# Side-chain swaps in a minibinder against a pectinesterase inhibitor domain

The target was a pectinesterase inhibitor domain-containing protein from Lamiales.

Target sequence: MIMKIHATKPYNLINSTCLNSSYNNPNINYTFCTTSLHAAAPATATLHGLGATSVTLIVRNVTDTRRYTKRLMRNKKWDGYTRQCLADCFHLFSDAIPSAKQAMRDYDEERFNDANVEISSTMDAVSTCENGFKEGRGSSLVSPLKKRNEDLFQLSAMALSVMRMIQTGSA

Starting minibinder sequence: NRLKRRLIEQYLEYDEEIERLIEELGKSSGGSSEERERLRKQIEIAIRKLAKVFRKILRAEERDRRERRRRR

A model of the two together, with the target as the first chain:
Amino acid sequence: MIMKIHATKPYNLINSTCLNSSYNNPNINYTFCTTSLHAAAPATATLHGLGATSVTLIVRNVTDTRRYTKRLMRNKKWDGYTRQCLADCFHLFSDAIPSAKQAMRDYDEERFNDANVEISSTMDAVSTCENGFKEGRGSSLVSPLKKRNEDLFQLSAMALSVMRMIQTGSA
Amino acid sequence: NRLKRRLIEQYLEYDEEIERLIEELGKSSGGSSEERERLRKQIEIAIRKLAKVFRKILRAEERDRRERRRRR
Repeated sequence: MIMKIHATKPYNLINSTCLNSSYNNPNINYTFCTTSLHAAAPATATLHGLGATSVTLIVRNVTDTRRYTKRLMRNKKWDGYTRQCLADCFHLFSDAIPSAKQAMRDYDEERFNDANVEISSTMDAVSTCENGFKEGRGSSLVSPLKKRNEDLFQLSAMALSVMRMIQTGSA
Repeated sequence: NRLKRRLIEQYLEYDEEIERLIEELGKSSGGSSEERERLRKQIEIAIRKLAKVFRKILRAEERDRRERRRRR
């Protein structure tokens, strides 16, 4: 049924991959997935190539987010609690960058279980960072890292989803 | 301090997942060898994720010690 829905149009691997990923994981927004992969993946990408693209985007985004966090830490407008949260996030992202780079090497060597561990570590760092802002007194305010944390979490979830598809033979 | 607490919560979540998977593996003793091998691999992966969280806890502890020294 699902494959027949695409029978009259050119098969678009990015769209079908993102449909499967967002259907199976509500943390993955379909539009975010297709936009990110269309912007970054070659037009001829295989499923393996889409996973590689996702991991590359994780490395780029965690590195950029660490840099952004450091810029935020220089701003003197933050109260003491928020400054501590930013410092925690900076250290979490600092630890996550080597893990994300290792995930890229593991993925390229098709060591998908190893890559899973490293990508999960990056996702955990993002969640820990964001949860720090949510637990503070008066924490109804939007964290200054919310959008970047959401993007990085989704990219990590996308990479895990593609690896699962490869390992189970589902495409 | 709050960072360490949140990391310990992540540690305990993985520990609970490992316990559930071990229990599931025990219940599958008469099941297919493919099912049992899948569970063993899931346990291995979860243990490695737990180990990475533990290392984050140690780094957070070291960071706290360095910050206390600076305040002296």

All structures and binding effects described here were predicted by computation, and none were measured.

## Polar contacts along the two binder helices

The first trial swapped arginine 2 to proline in binder helix 1, giving what was predicted to be a poorer binder than the starting design. Arg2 had rested against target Tyr81, whereas the proline variant could not be placed reliably on the target. Proline lacks the reach of arginine, so losing that contact may have mattered in this background, although there were no dependable new contacts to confirm it.

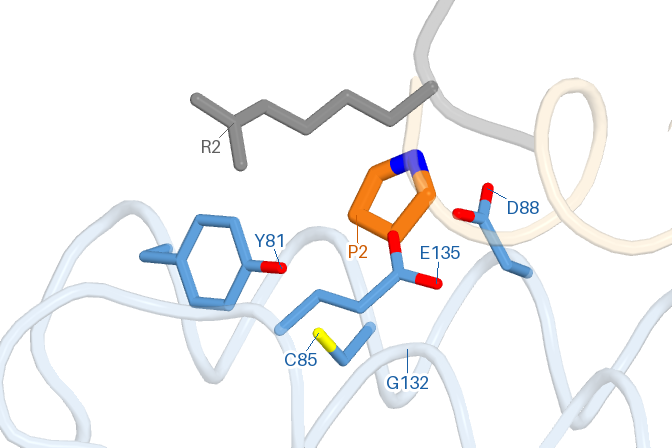
Arginine 2 to proline, overlaid on the earlier pose near target Tyr81 and Asp88, with the old side chain gray, the new one orange and target residues blue. Here and below, any dashes link polar atoms that lie close in one sampled model; the discussion ignores those that don't recur across predictions.

Lysine 56 to glutamate, in binder helix 2, was computed to be an affinity-reducing swap. Lys56 had formed hydrogen bonds with both the backbone and the side chain of target Ser121, and the variant's binding arrangement remained uncertain. Glutamate cannot donate a hydrogen bond to a backbone carbonyl, and its charge would plausibly have been repelled by nearby target Asp95 and Asp124.

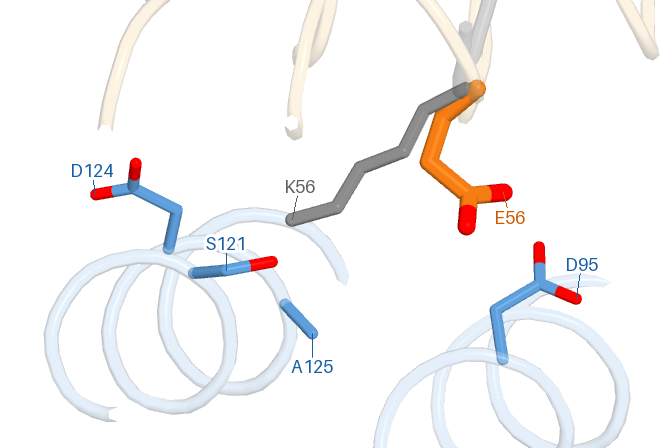
Lysine 56 to glutamate, overlaid on the earlier pose, with target Asp95, Ser121 and Asp124.

With tyrosine 14 to leucine, in binder helix 1, predicted binding got worse. Tyr14 had lain against target Asp124 and hydrogen-bonded to it, while no trustworthy pose emerged for the leucine variant. Leucine offers a carboxylate no polar partner, which suggested that this position needed a hydrogen-bond donor.

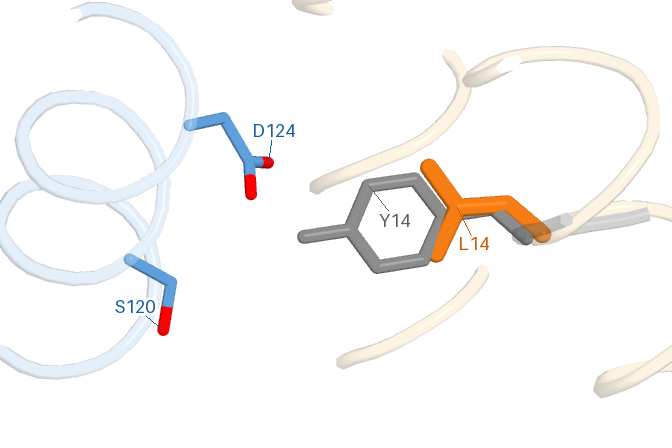
Tyrosine 14 to leucine, with target Ser120 and Asp124.

For arginine 48 to threonine, in binder helix 2, modelled binding was down. Arg48 had made a salt bridge with target Asp114 while packing against that residue and Val117. The variant's position on the target was unresolved, but a short, neutral threonine would probably have supplied neither the charge pairing nor the same coverage of the valine. The starting design remained the current lead.

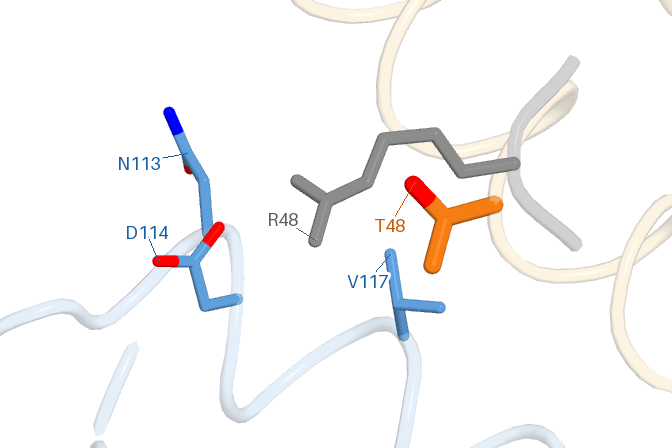
Arginine 48 to threonine, overlaid on the earlier pose, with target Asn113, Asp114 and Val117.

## The two ends of the contact face on binder helix 2

The arginine 63 to tyrosine variant was expected to bind the target far more tightly than the current lead. Arg63 had both packed against target His91 and hydrogen-bonded to it, and Tyr63 kept only the packing. A flat aromatic ring can sit well against a histidine and has fewer conformations to give up than arginine. The fit against His91 therefore appeared to matter more than the hydrogen bond. Tyr63 was carried forward.

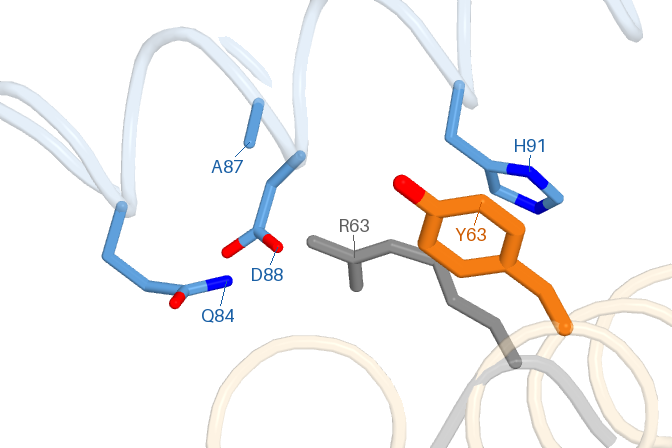
Arginine 63 to tyrosine, with target His91 and neighbouring Gln84, Ala87 and Asp88.

Swapping lysine 41 to aspartate gave what was predicted to be a better binder than the current lead. Lys41 had only grazed target Asn113, and Asp41 made no persistent contact with the target, so the contacts did not explain the gain. An indirect effect on the charge balance of this very basic binder helix was possible. Asp41 joined Tyr63 in the current lead.

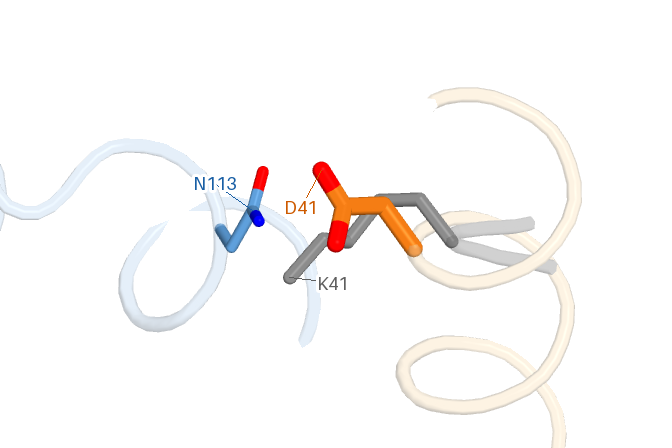
Lysine 41 to aspartate, with target Asn113.

## Binder position 3 and the centre of the interface

Leucine 3 to arginine, in binder helix 1, was computed to reduce affinity sharply. Leu3 had nestled against target Asp88 and Leu92, whereas the arginine variant yielded no reliable complex. Although a carboxylate lay close by, the site apparently called for a nonpolar side chain that could cover Leu92. The swap was dropped.

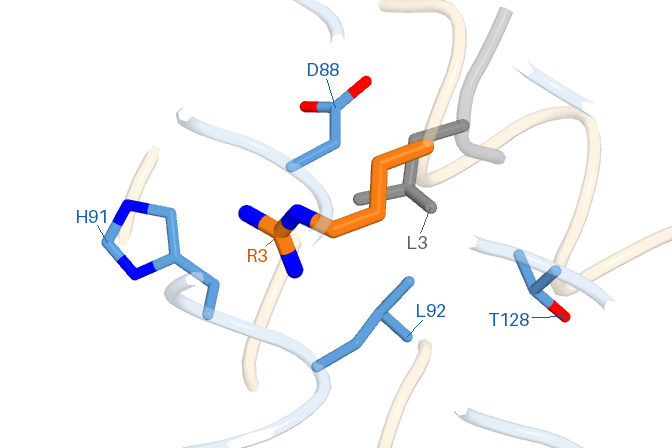
Leucine 3 to arginine, with target Asp88, His91, Leu92 and Thr128.

When leucine 3 to alanine was combined with lysine 49 to arginine, predicted binding got much worse. Ala3 still touched target Asp88 but no longer reached Leu92. In binder helix 2, Arg49 retained the lysine's hydrogen bonds to target Asn116 and Ser120 and its packing on Ser120, but lost contact with Val117. Binder Leu7 gained a contact with target Thr128. Uncovering Leu92 was a plausible cause, consistent with the preceding trial, but the effects of the paired swaps could not be separated. Neither was kept from this trial.

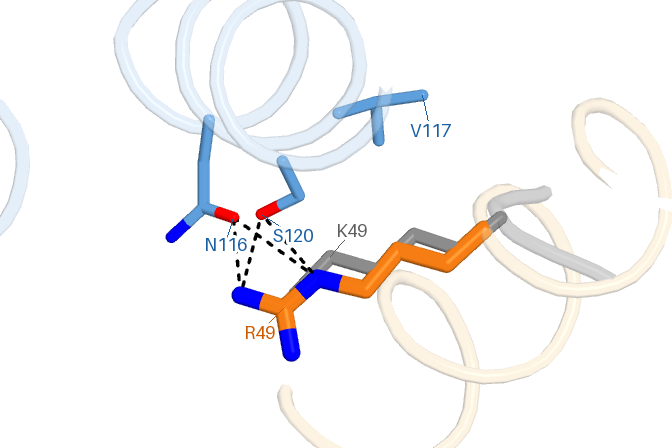
Lysine 49 to arginine, one of the paired swaps, with target Asn116, Val117 and Ser120.

For lysine 56 to tyrosine, modelled binding was down. In place of the lysine's bonds to the backbone and side chain of target Ser121, Tyr56 bonded to the side chains of Ser121 and Ser99 and to the backbone of Asp95, against which it also packed. Binder Lys52 gained a hydrogen bond to target Ser99 but came away from Val117. The added bonds may not have repaid the loss of the Ser121 backbone bond and the valine contact, and Lys56 was retained.

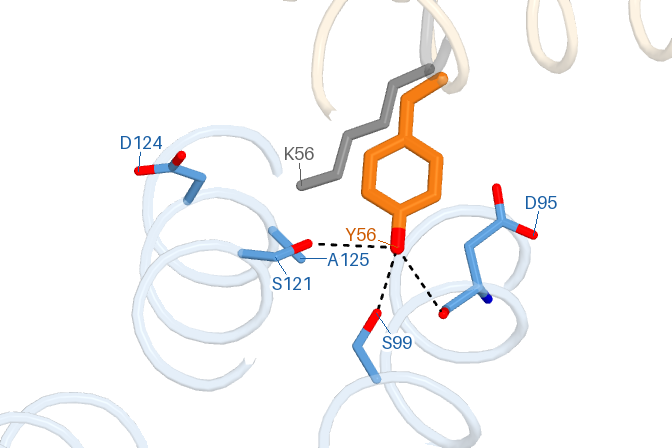
Lysine 56 to tyrosine, with target Asp95, Ser99 and Ser121.

The variant pairing tyrosine 14 to arginine with lysine 49 to arginine was expected to bind more tightly than the current lead. Arg14 replaced the tyrosine's hydrogen bond and packing with a salt bridge to target Asp124. Arg49 formed a salt bridge with the same aspartate and stayed against Ser120, giving up the lysine's hydrogen bonds to Asn116 and Ser120 and its contact with Val117. Binder Ile45 gained packing on target Asn116 and Val117, as did binder Leu7 on target Thr128.

Engaging Asp124 with a positive charge from each binder helix offered a reasonable explanation, although neither swap could be credited alone. Both were carried forward.

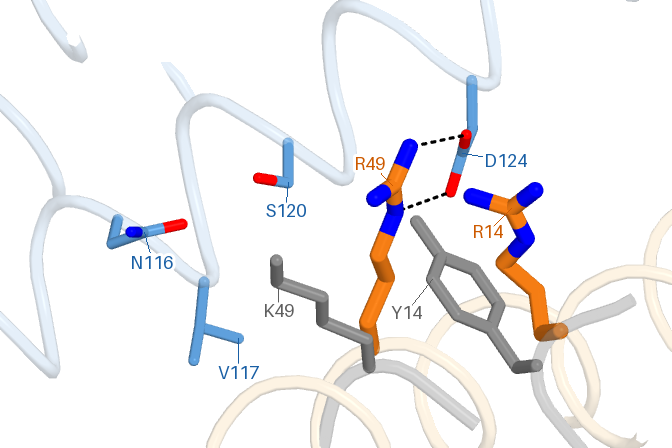
Tyrosine 14 to arginine and lysine 49 to arginine, with target Asn116, Val117, Ser120 and Asp124.

## Binder helix 2 and the margins of the interface

Leucine 50 to arginine gave what was predicted to be a poorer binder than the current lead. Neither side chain held a contact with the target, and the only difference at the interface was added packing of binder Arg49 against target Asp124. This did not account for the decline. The leucine may instead have supported the binder's own fold, a role for which a charged residue is less suited.

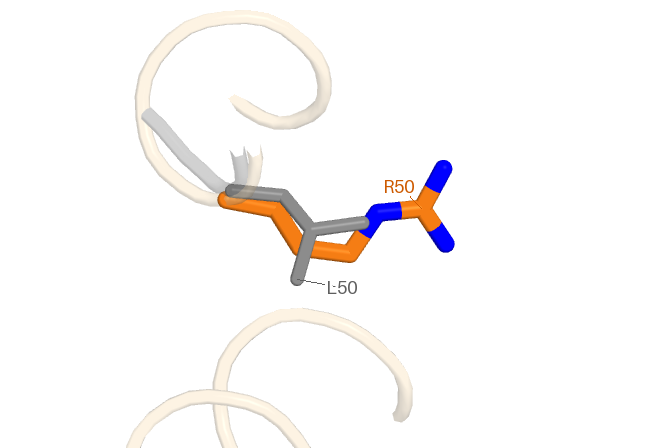
Leucine 50 to arginine, with no target residue near enough to be shown.

Arginine 59 to glutamine was computed to be an affinity-reducing swap. Arg59 had packed against target Asp95 and formed a salt bridge with it, whereas Gln59 made only a hydrogen bond to that residue. Binder Arg6 picked up a contact with target Asn131. A shorter, neutral amide seemed an inadequate substitute for the charge pair, and Arg59 stayed.

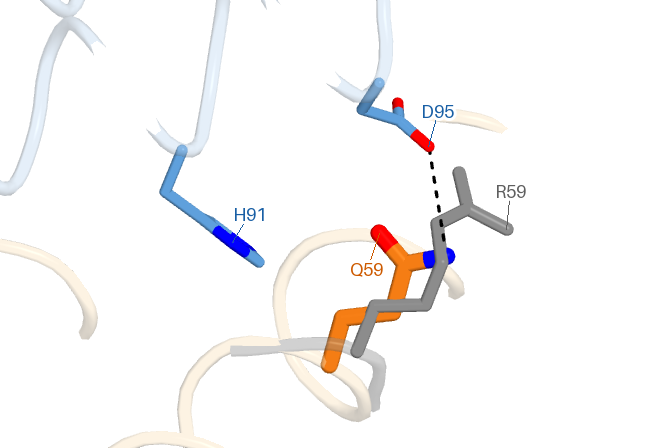
Arginine 59 to glutamine, with target His91 and Asp95.

When lysine 56 to tyrosine was tried again, now alongside Arg14 and Arg49, predicted binding stayed about where it was. This time Tyr56 preserved the lysine's hydrogen bonds to the backbone and side chain of target Ser121, and it packed against Asp95, Ser121 and Ala125. Binder Gln10 gained a hydrogen bond to target Ser127, and binder Val53 met target Asp124. Keeping the Ser121 backbone bond may have been why tyrosine was tolerated here, though the extra contacts brought no clear benefit. The current lead kept Lys56.

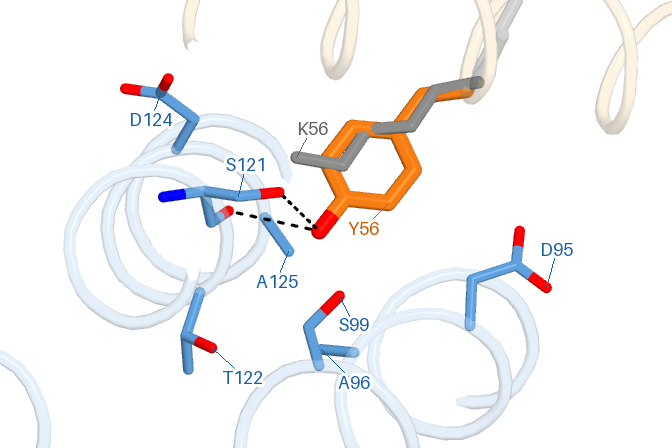
Lysine 56 to tyrosine in the updated background, with target Asp95, Ser121 and Ala125.

For arginine 2 to proline, repeated on the current lead, modelled binding was essentially flat. The contact between Arg2 and target Tyr81 disappeared, and Pro2 found no lasting replacement. Proline is often tolerated in the first turn of a helix, and the swaps acquired since the first trial may have made this peripheral contact dispensable. Arg2 was nevertheless retained.

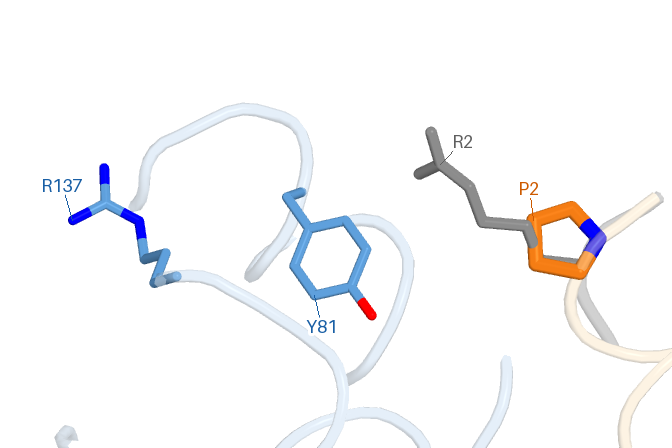
Arginine 2 to proline in the updated background, with target Tyr81 and Arg137.

The glutamine 42 to phenylalanine variant, altered in binder helix 2, was expected to bind far less tightly than the current lead. Neither residue made steady contact with the target, but the contacts of binder helix 1 shifted. Arg2 left target Tyr81 to pack against Gln84 and form a salt bridge with Asp88, while Leu3 gained a contact with target His91. Binder Gln10 lost both its packing on target Asp124 and its hydrogen bond to that residue's backbone. The bulky ring may have disturbed how the binder sat, although no direct contact showed how. The swap was dropped.

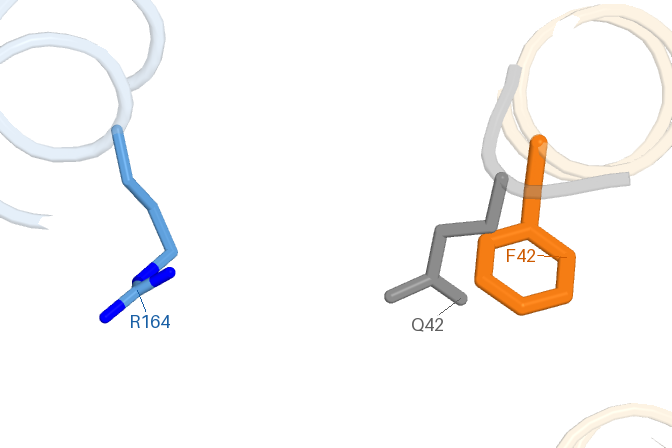
Glutamine 42 to phenylalanine, with target Arg164.

## The binding surface as a whole

The best design overall carried tyrosine 14 to arginine, lysine 41 to aspartate, lysine 49 to arginine and arginine 63 to tyrosine. It was predicted to bind far better than the starting design, with a confidently modelled interface.

Final minibinder sequence: NRLKRRLIEQYLERDEEIERLIEELGKSSGGSSEERERLRDQIEIAIRRLAKVFRKILRAEEYDRRERRRRR

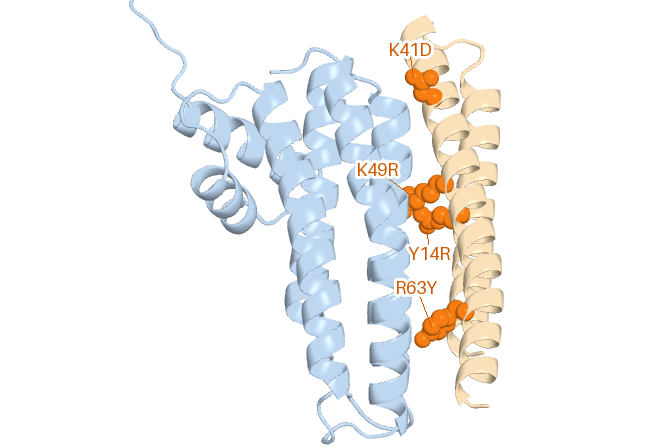
The whole final complex, with the target pale blue, the binder pale orange and side chains that differ from the start as orange spheres.

The predictions favored long, positively charged binder side chains facing the target's acidic helical surface: Arg48 at Asp114, Arg59 at Asp95, and Arg14 together with Arg49 at Asp124. Binder Arg5, Arg6 and Lys52 formed further salt bridges among target Glu135, Asp88 and Glu118, but were never varied. Two binder positions favored packing over charge, with leucine at 3 against target Leu92 and tyrosine at 63 against target His91. Position 56 appeared to need a donor that reached the backbone of target Ser121, which lysine provided more consistently than tyrosine.

The predictions disfavored an acid at binder position 56, leucine at 14, arginine at 3, and shorter neutral residues at 48 or 59. Proline at 2 was at best neutral. Positions with little or no target contact also mattered, with aspartate preferred over lysine at 41, and both arginine at 50 and phenylalanine at 42 best avoided.